The target is precorrin-2 dehydrogenase from Rothia.

Target sequence: MLPFALHCENRPVLVVGGGQVATRRCQVLVEAGALVTVVAPELSHGLLELAQAGKLTWVHRGFSTEDVDAAWLVFALTDSATVQAEVAEVCEAKKTWCSVGGQPALSSFWSMAHTEHEGVTVAVSAGGRPRLAKRLKEKASEWLRGELGS

Starting minibinder: GAEELLERLQREFSKLGISAGPYYIKQKLASEGISEDEIAEILEDMLEHPEKYPGFGFTPEERKANPEYAAAIRRLLEELRRKRQ

This is the structural model for those sequences.
């Protein structure tokens, strides 16, 4: 596992799915300045609000293989195992980094537990142990605030 | 020229089911070879005359009623102007 910090400003990112998990992911991506496109037949209320506010683009349908072509990163965040596997397979064929929600084995990258204070980021990857990653991230947050004087 | 392109893009967005944010519109215009100065003029026109742009997804009335969409256009305009310095 190699850790990276990505500059997402003005980079196209694809999110497949319109539910609550997709909503939370899109909020983070929009805040990071990514150009988010959500592909889903329907959106949660939170995602619809983001689209209506012009903060992301909504494509009113299911996933199509061509949707990957412009994206730097892809997040598959549907409740359909068939769609999740299809997105992962297409991304592999097109050499595009893909995170598949709830399926780390299908994902070519993982998000990491992280904390930020005064422009410093500390991120933790604990090899698929989410409780350990959360605990270490919380310790890192306390440590980081102490080092930077809050 | 640019009016014909904008009409074509709006028809395309409607056909493909795209409800576009301002940044998506900017990227699409840039991919068609439109300069950042012309893109800024188009975005300003969208703020002043939203009724001229019915095909970018949400209706002109929906965009006009949503101050956050207008704010998104203004933020993008600020970014385009900073790059021109």
């Amino acid at each position: 596992m190699l850790p990276f910090a990505l500059h997402c400003e003005n980079r196209p990112v694809l999110v497949v799915g319109g539910g609550q998990v997709a909503t939370r992911r899109c909020q983070v991506l929009v805040e990071a300045g990514a150009l988010v496109t959500v592909v889903a037949p329907e959106l949660s209320h939170g995602l619809l609000e983001l689209a209506q506010a012009g903060k992301l683009t909504w494509v009113h349908r299911g996933f199509s293989t061509e949707d990957v072509d412009a994206a730097w990163l892809v997040f598959a965040l549907t409740d359909s195992a068939t769609v999740q596997a299809e997105v992962a397979e297409v991304c592999e064929a097109k050499k595009t980094w893909c995170s598949v929600g709830g399926q780390p084995a299908l994902s070519s990258f993982w998000s990491m537990a992280h904390t930020e204070h005064e422009g410093v980021t500390v991120a933790v990857s604990a090899g698929g142990r989410p409780r350990l990653a959360k605990r270490l991230k919380e310790k890192a947050s306390e440590w980081l605030r102490g080092e930077l004087g809050s | 020229g640019a009016e014909e392109l904008l009409e074509r893009l709006q028809r395309e967005f409607s056909k493909l089911g795209i409800s576009a944010g301002p940044y998506y519109i900017k990227q699409k215009l840039a991919s068609e070879g439109i300069s950042e100065d012309e893109i800024a003029e188009i975005l300003e026109d969208m703020l002043e005359h939203p009724e001229k742009y019915p095909g970018f997804g949400f209706t002109p009335e929906e965009r006009k009623a949503n101050p956050e969409y207008a704010a998104a256009i203004r933020r993008l305009l600020e970014e385009l102007r900073r790059k021109r310095q």

Every structure and outcome here comes from a computer prediction of the interface, and none has been measured.

## Round 1

With aspartate in place of Asn66, the binder holds the target about as well as before: true or false? False; predicted binding is far worse. The loop asparagine hydrogen-bonds to the backbone of target Gln52, while the variant has no reliable pose. Aspartate's negative charge and lack of a side-chain donor may be responsible.

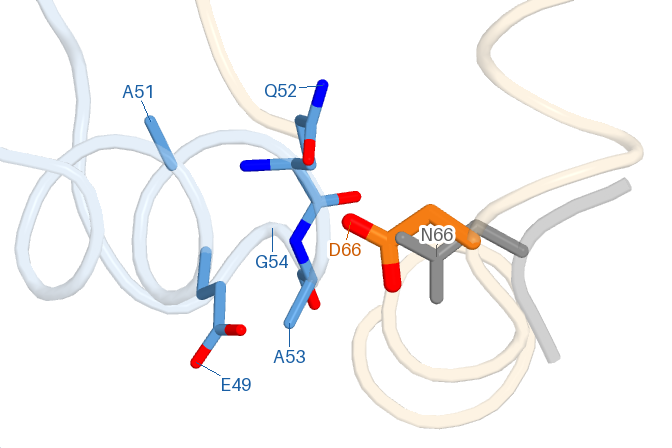
Aspartate (orange) in place of Asn66 (gray), overlaid on the earlier pose near target Gln52 and Ala53 (blue). Dashes in these pictures mark polar contacts in a single prediction; only those that persist from model to model count as bonds in the text.

## Round 2

Is it correct that alanine in place of Tyr23 improves on the working design? No, it is predicted to fall far short. The tyrosine, in the binder's second helix, rests against target Leu35, and without it the binder cannot be placed with confidence.

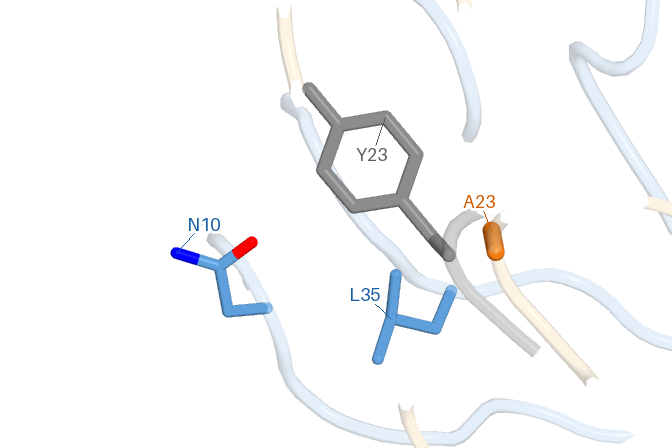
Alanine in place of Tyr23, near target Asn10 and Leu35.

## Round 3

Would glutamate in place of Leu16, lysine in place of Gly17 and serine in place of Gln27 help or hurt? They help predicted binding and enter the working design. Lys17 keeps the loop's backbone hydrogen bond to target His60 and adds packing against it. Glu16, like the leucine, only grazes target Val59 and Arg61, while Ser27 gives up contact with target Leu35. No single replacement can take the credit.

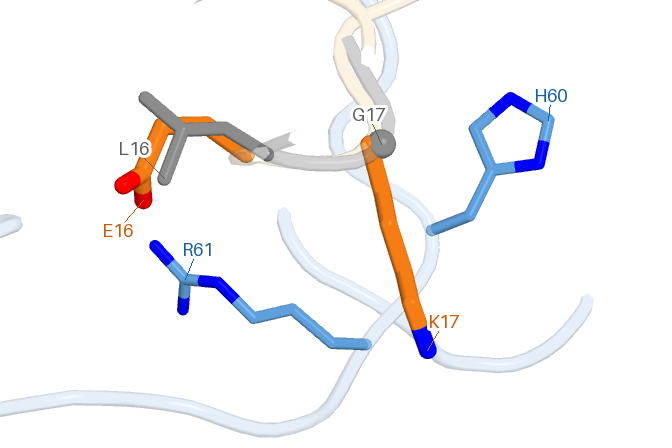
Lysine in place of Gly17 and glutamate in place of Leu16, near target His60 and Arg61.

## Round 4

In this new working design, alanine in place of Tyr23 leaves binding about equal: true or false? False; predicted binding is far better, and alanine stays. It only brushes target Leu35, where the ring packed, so the contacts do not explain the gain. The reversal from round 2 suggests that the effect depends on the three intervening replacements.

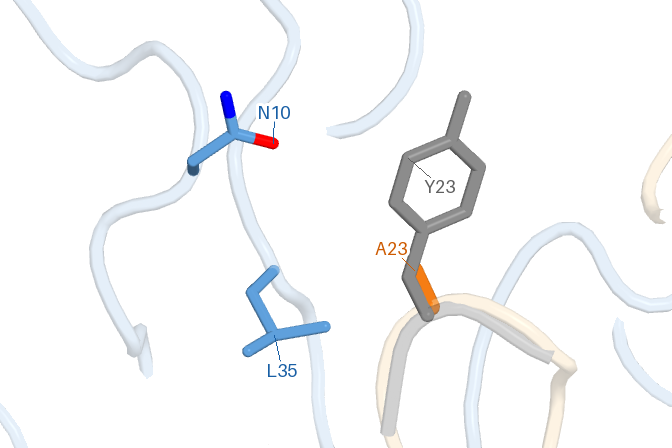
Alanine in place of Tyr23, beside target Asn10 and Leu35.

## Round 5

Does the variant with glutamine in place of Pro22 outperform the working design? No, it does far worse in the prediction, with no dependable pose. Proline, at the start of the second helix, sits against target Gly54. Its rigid ring probably suits the exposed backbone there.

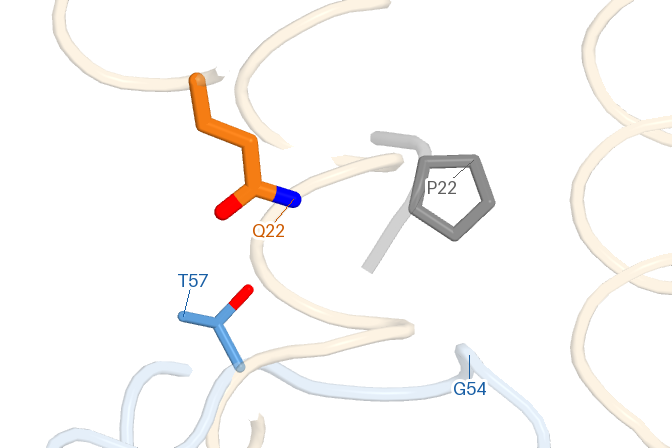
Glutamine in place of Pro22, overlaid on the earlier pose near target Gly54 and Thr57.

## Round 6

Would alanine in place of Pro54, tyrosine in place of Phe58 and glutamine in place of Asn66 help or hurt? They help the modelled interaction and are carried forward. Binder Tyr58 still lies against target Gln52 and gains a hydrogen bond to the backbone of target Ala51, presumably through its hydroxyl. Gln66 trades a hydrogen bond with target Gln52 for packing, and binder position 54 has no lasting contact either way. The set gains even though binder Glu68 loses its salt bridge to target Lys55.

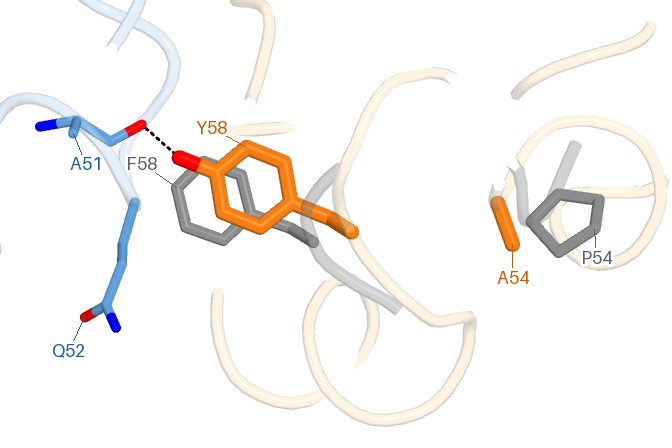
Tyrosine in place of Phe58 and alanine in place of Pro54, with target Ala51 and Gln52.

## Round 7

Leucine in place of Ala20, valine in place of Ala23 and histidine in place of Tyr24 leave binding much the same: true or false? False; computed binding is far worse. Leu20 skims target Thr57 as alanine did, and Val23 now packs against target Leu35. His24 keeps tyrosine's contact with target Thr57, reaches Leu35 and Val36, and hydrogen-bonds to the target's Thr37, Thr57 and Val36 backbone. These richer contacts leave the loss unexplained.

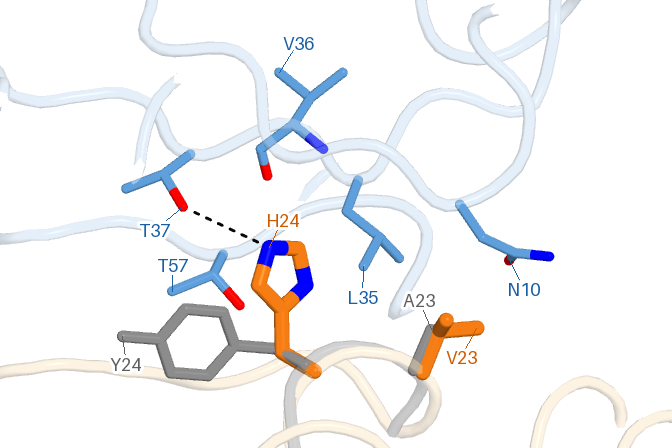
Histidine in place of Tyr24 and valine in place of Ala23, near target Leu35, Val36, Thr37 and Thr57.

## Round 8

Is it fair to say that glutamine in place of Gly1, arginine in place of Glu16 and tyrosine in place of Ala23 beat the working design? No; predicted binding drops steeply and the pose is uncertain. In the working design, Gly1 has no stable contact, Ala23 grazes target Leu35, and Glu16 by now forms a salt bridge with target Arg61. Arginine could turn that attraction into repulsion, and the tyrosine also undoes round 4.

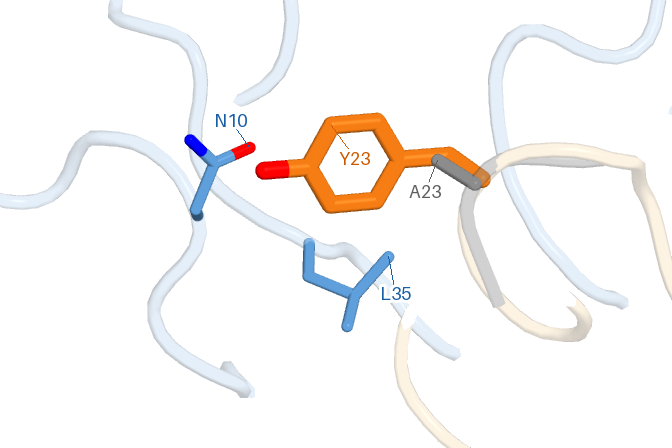
Tyrosine in place of Ala23, overlaid on the earlier pose near target Asn10 and Leu35.

## Round 9

Would leucine in place of Ile18 help or hurt? It hurts predicted binding badly, leaving no convincing pose. The isoleucine only lightly touches target Thr57, Trp58 and Val59. Its branching near the backbone may help keep the loop extended along that strand.

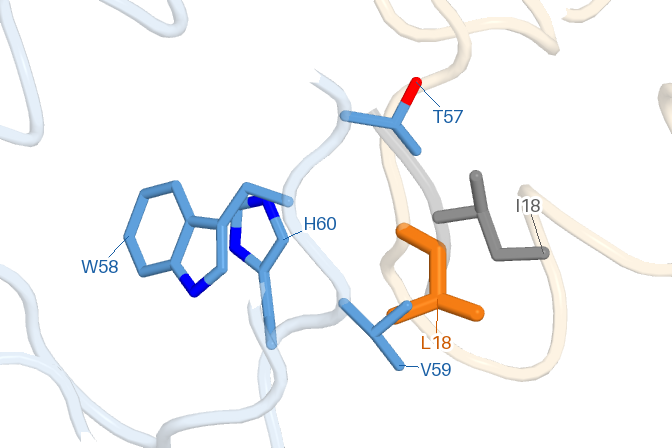
Leucine in place of Ile18, overlaid on the earlier pose near target Thr57 to His60.

## Round 10

Serine in place of Lys17, leucine in place of Pro22 and glutamate in place of Asp37 make little difference: true or false? False; the variant is predicted to bind far worse and cannot be reliably placed. Lys17 leans on target His60 and Pro22 on target Gly54, so their loss is a likelier cause than that of Asp37, which has no regular contact.

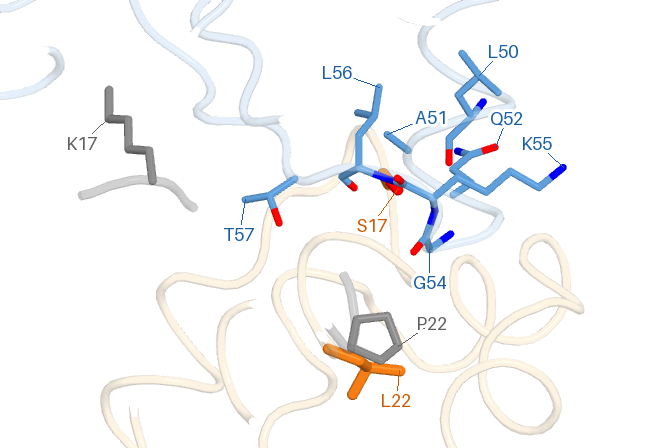
Serine in place of Lys17 and leucine in place of Pro22, overlaid on the earlier pose with target Gly54 to Thr57.

## Round 11

Do phenylalanine in place of Lys17, aspartate in place of Tyr58 and leucine in place of Glu68 improve on the working design? No; modelled binding is much weaker, with no trustworthy pose. The original residues meet target His60, Ala51 and Gln52, and Ala53, respectively. Any of these losses could matter.

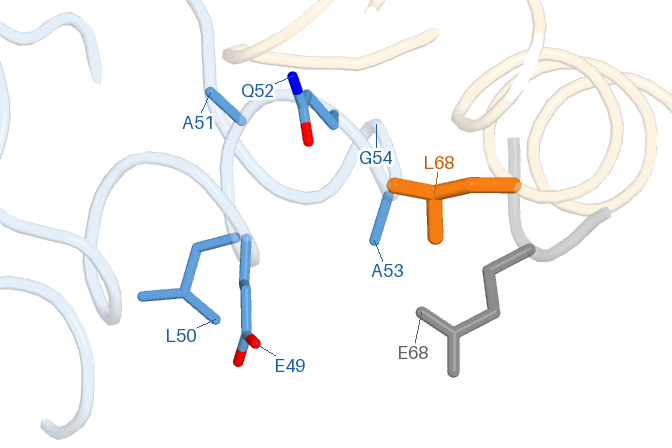
Leucine in place of Glu68, overlaid on the earlier pose near target Glu49 to Gly54.

## Round 12

Would alanine in place of Ile18 help or hurt? It hurts greatly in the prediction, and the pose is unresolved. Isoleucine's light contact with target Thr57 to Val59 hardly accounts for this. Alanine, like leucine, lacks the early branch, which again points to loop shape.

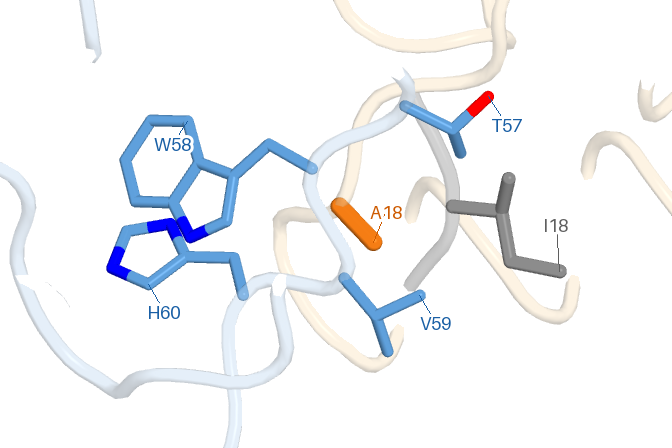
Alanine in place of Ile18, near target Thr57 to His60.

## Round 13

Tryptophan in place of Ile18 and histidines in place of Ser19 and Gln66 match the working design: true or false? False; expected binding is far worse, with no settled pose. Ser19 hydrogen-bonds to target Trp58 and His60, and Gln66 rests on target Gln52. Earlier rounds cast suspicion on losing Ile18, although this one cannot separate the three.

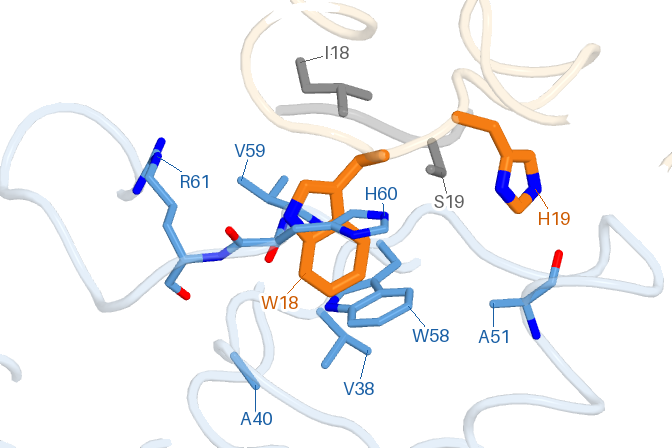
Tryptophan in place of Ile18 and histidine in place of Ser19, overlaid on the earlier pose near target Trp58 to Arg61.

## Round 14

Is it correct that glycine in place of Lys17 outdoes the working design? No, it is predicted to do far worse. Lysine's packing and backbone hydrogen bond with target His60 dwindle to a faint touch. A side chain here plausibly both covers the histidine and steadies the loop.

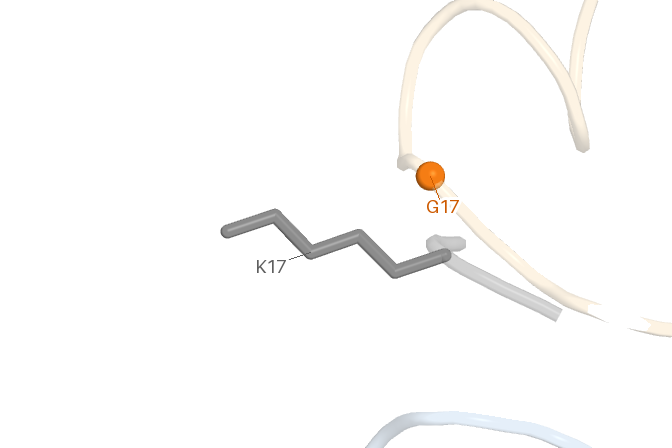
Glycine in place of Lys17, with the old binder overlaid on the new pose and no target residue close enough to draw.

## Round 15

Would phenylalanine in place of Tyr58, asparagine in place of Gln66 and arginine in place of Ala71 help or hurt? Neither, really; predicted binding is similar, and the working design stands. Phe58 packs against target Ala51 and Gln52 without tyrosine's hydrogen bond, Asn66 keeps the Gln52 contact, and binder position 71 remains unengaged. Opposing effects could be cancelling.

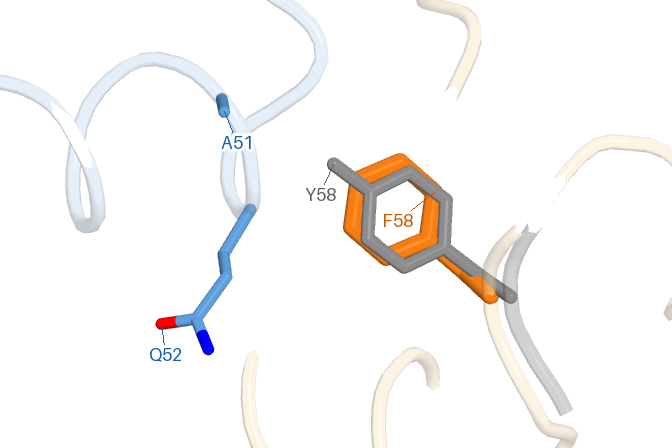
Phenylalanine in place of Tyr58, near target Ala51 and Gln52.

## Round 16

Valine in place of Pro22 gives about equal binding: true or false? False; computed binding is far worse and the pose doubtful. Even a small nonpolar substitute fails opposite target Gly54, suggesting that proline's ring and backbone constraint are what count.

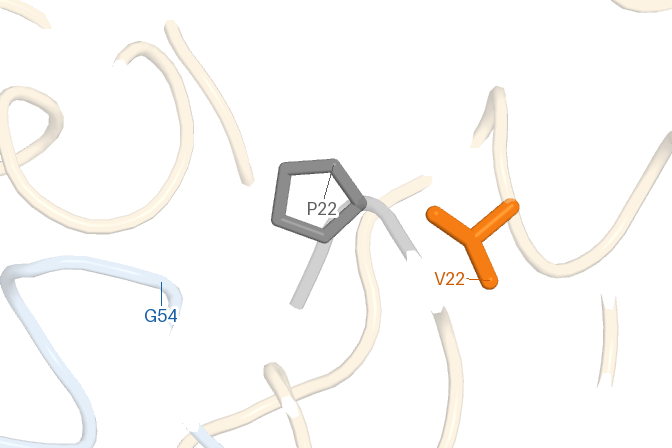
Valine in place of Pro22, overlaid on the earlier pose near target Gly54.

## Round 17

Does phenylalanine in place of Glu68 surpass the working design? No; predicted binding falls sharply, without a credible pose. Glu68, in the sixth helix, lies against target Ala53. A bulky nonpolar ring may fit poorly at this spot near the target's charged Lys55.

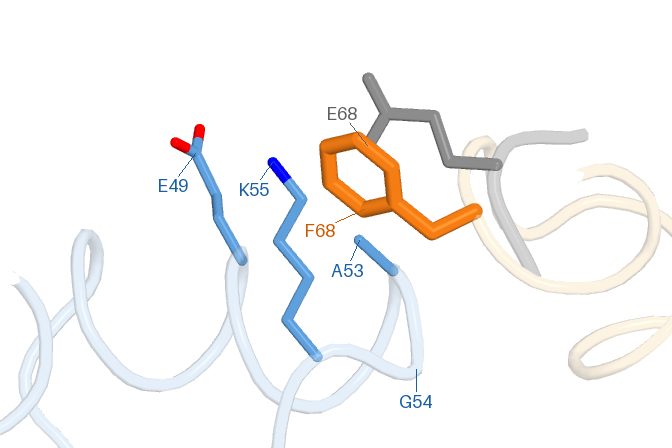
Phenylalanine in place of Glu68, overlaid on the earlier pose near target Glu49, Ala53 and Lys55.

## Round 18

Would asparagine in place of Gln66, on its own, help or hurt? It helps predicted binding and is kept. Both amides pack against target Gln52, so the contacts offer no clear reason, though the shorter one may fit more easily. This suggests that Phe58, Arg71 or both offset a gain in round 15.

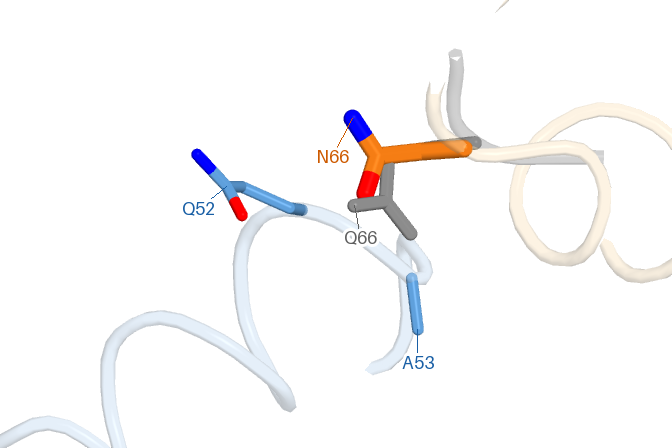
Asparagine in place of Gln66, near target Gln52 and Ala53.

## Round 19

Histidine in place of Ser19 leaves binding about equal: true or false? True, as predicted binding goes, and serine stays. Histidine keeps the backbone hydrogen bond to target Trp58 and packs against that residue, perhaps making up for the lost hydrogen bond to target His60.

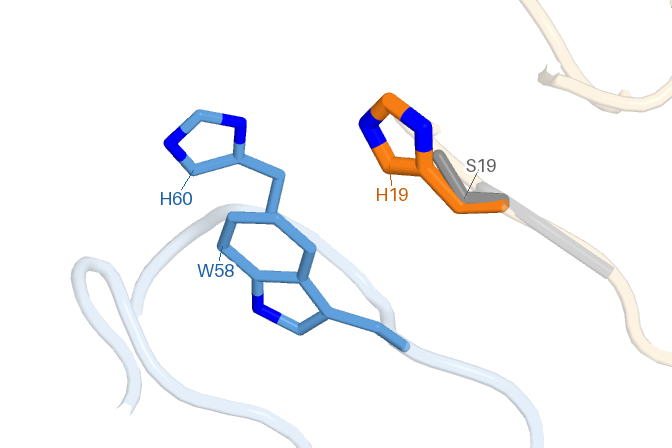
Histidine in place of Ser19, near target Trp58 and His60.

## What the target wants

The best design comes from round 18, with a confidently modelled interface and far better predicted binding than the start. Its replacements are Glu16, Lys17, Ala23, Ser27, Ala54 and Tyr58.

Final sequence: GAEELLERLQREFSKEKISAGPAYIKSKLASEGISEDEIAEILEDMLEHPEKYAGFGYTPEERKANPEYAAAIRRLLEELRRKRQ

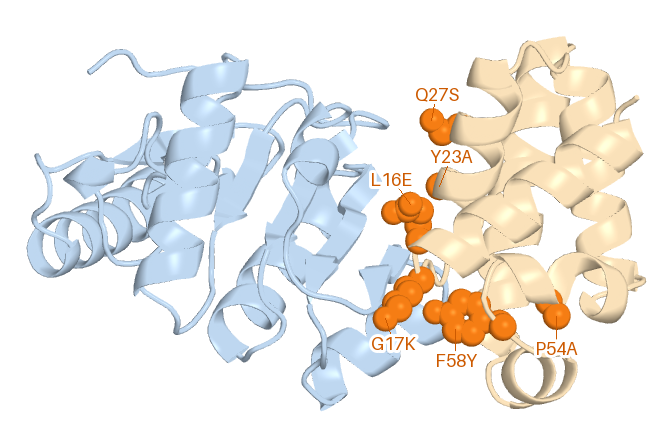
The final complex, with the target pale blue, the binder pale orange and side chains that differ from the start as orange spheres.

The predictions favor a binder loop that hydrogen-bonds through its backbone at positions 17, 19 and 21 to the target strand from Thr57 to His60. They prefer lysine over glycine at 17 and isoleucine at 18, while 19 accepts serine or histidine. Glu16 complements target Arg61, although its effect is never isolated.

Around target Ala51 to Gly54, they favor the binder's rigid Pro22, a short neutral amide at 66, glutamate at 68 and an aromatic ring at 58, possibly best as tyrosine. Binder Tyr69, never varied, adds packing here, and Tyr24 covers target Thr57.

The predictions argue against replacing Ile18 or Pro22, even with similarly sized residues, and against aspartate at 66 or phenylalanine at 68. They favor alanine over tyrosine at 23 once Glu16, Lys17 and Ser27 are present, but the reverse in the starting design, so a replacement is best judged in the sequence that will carry it.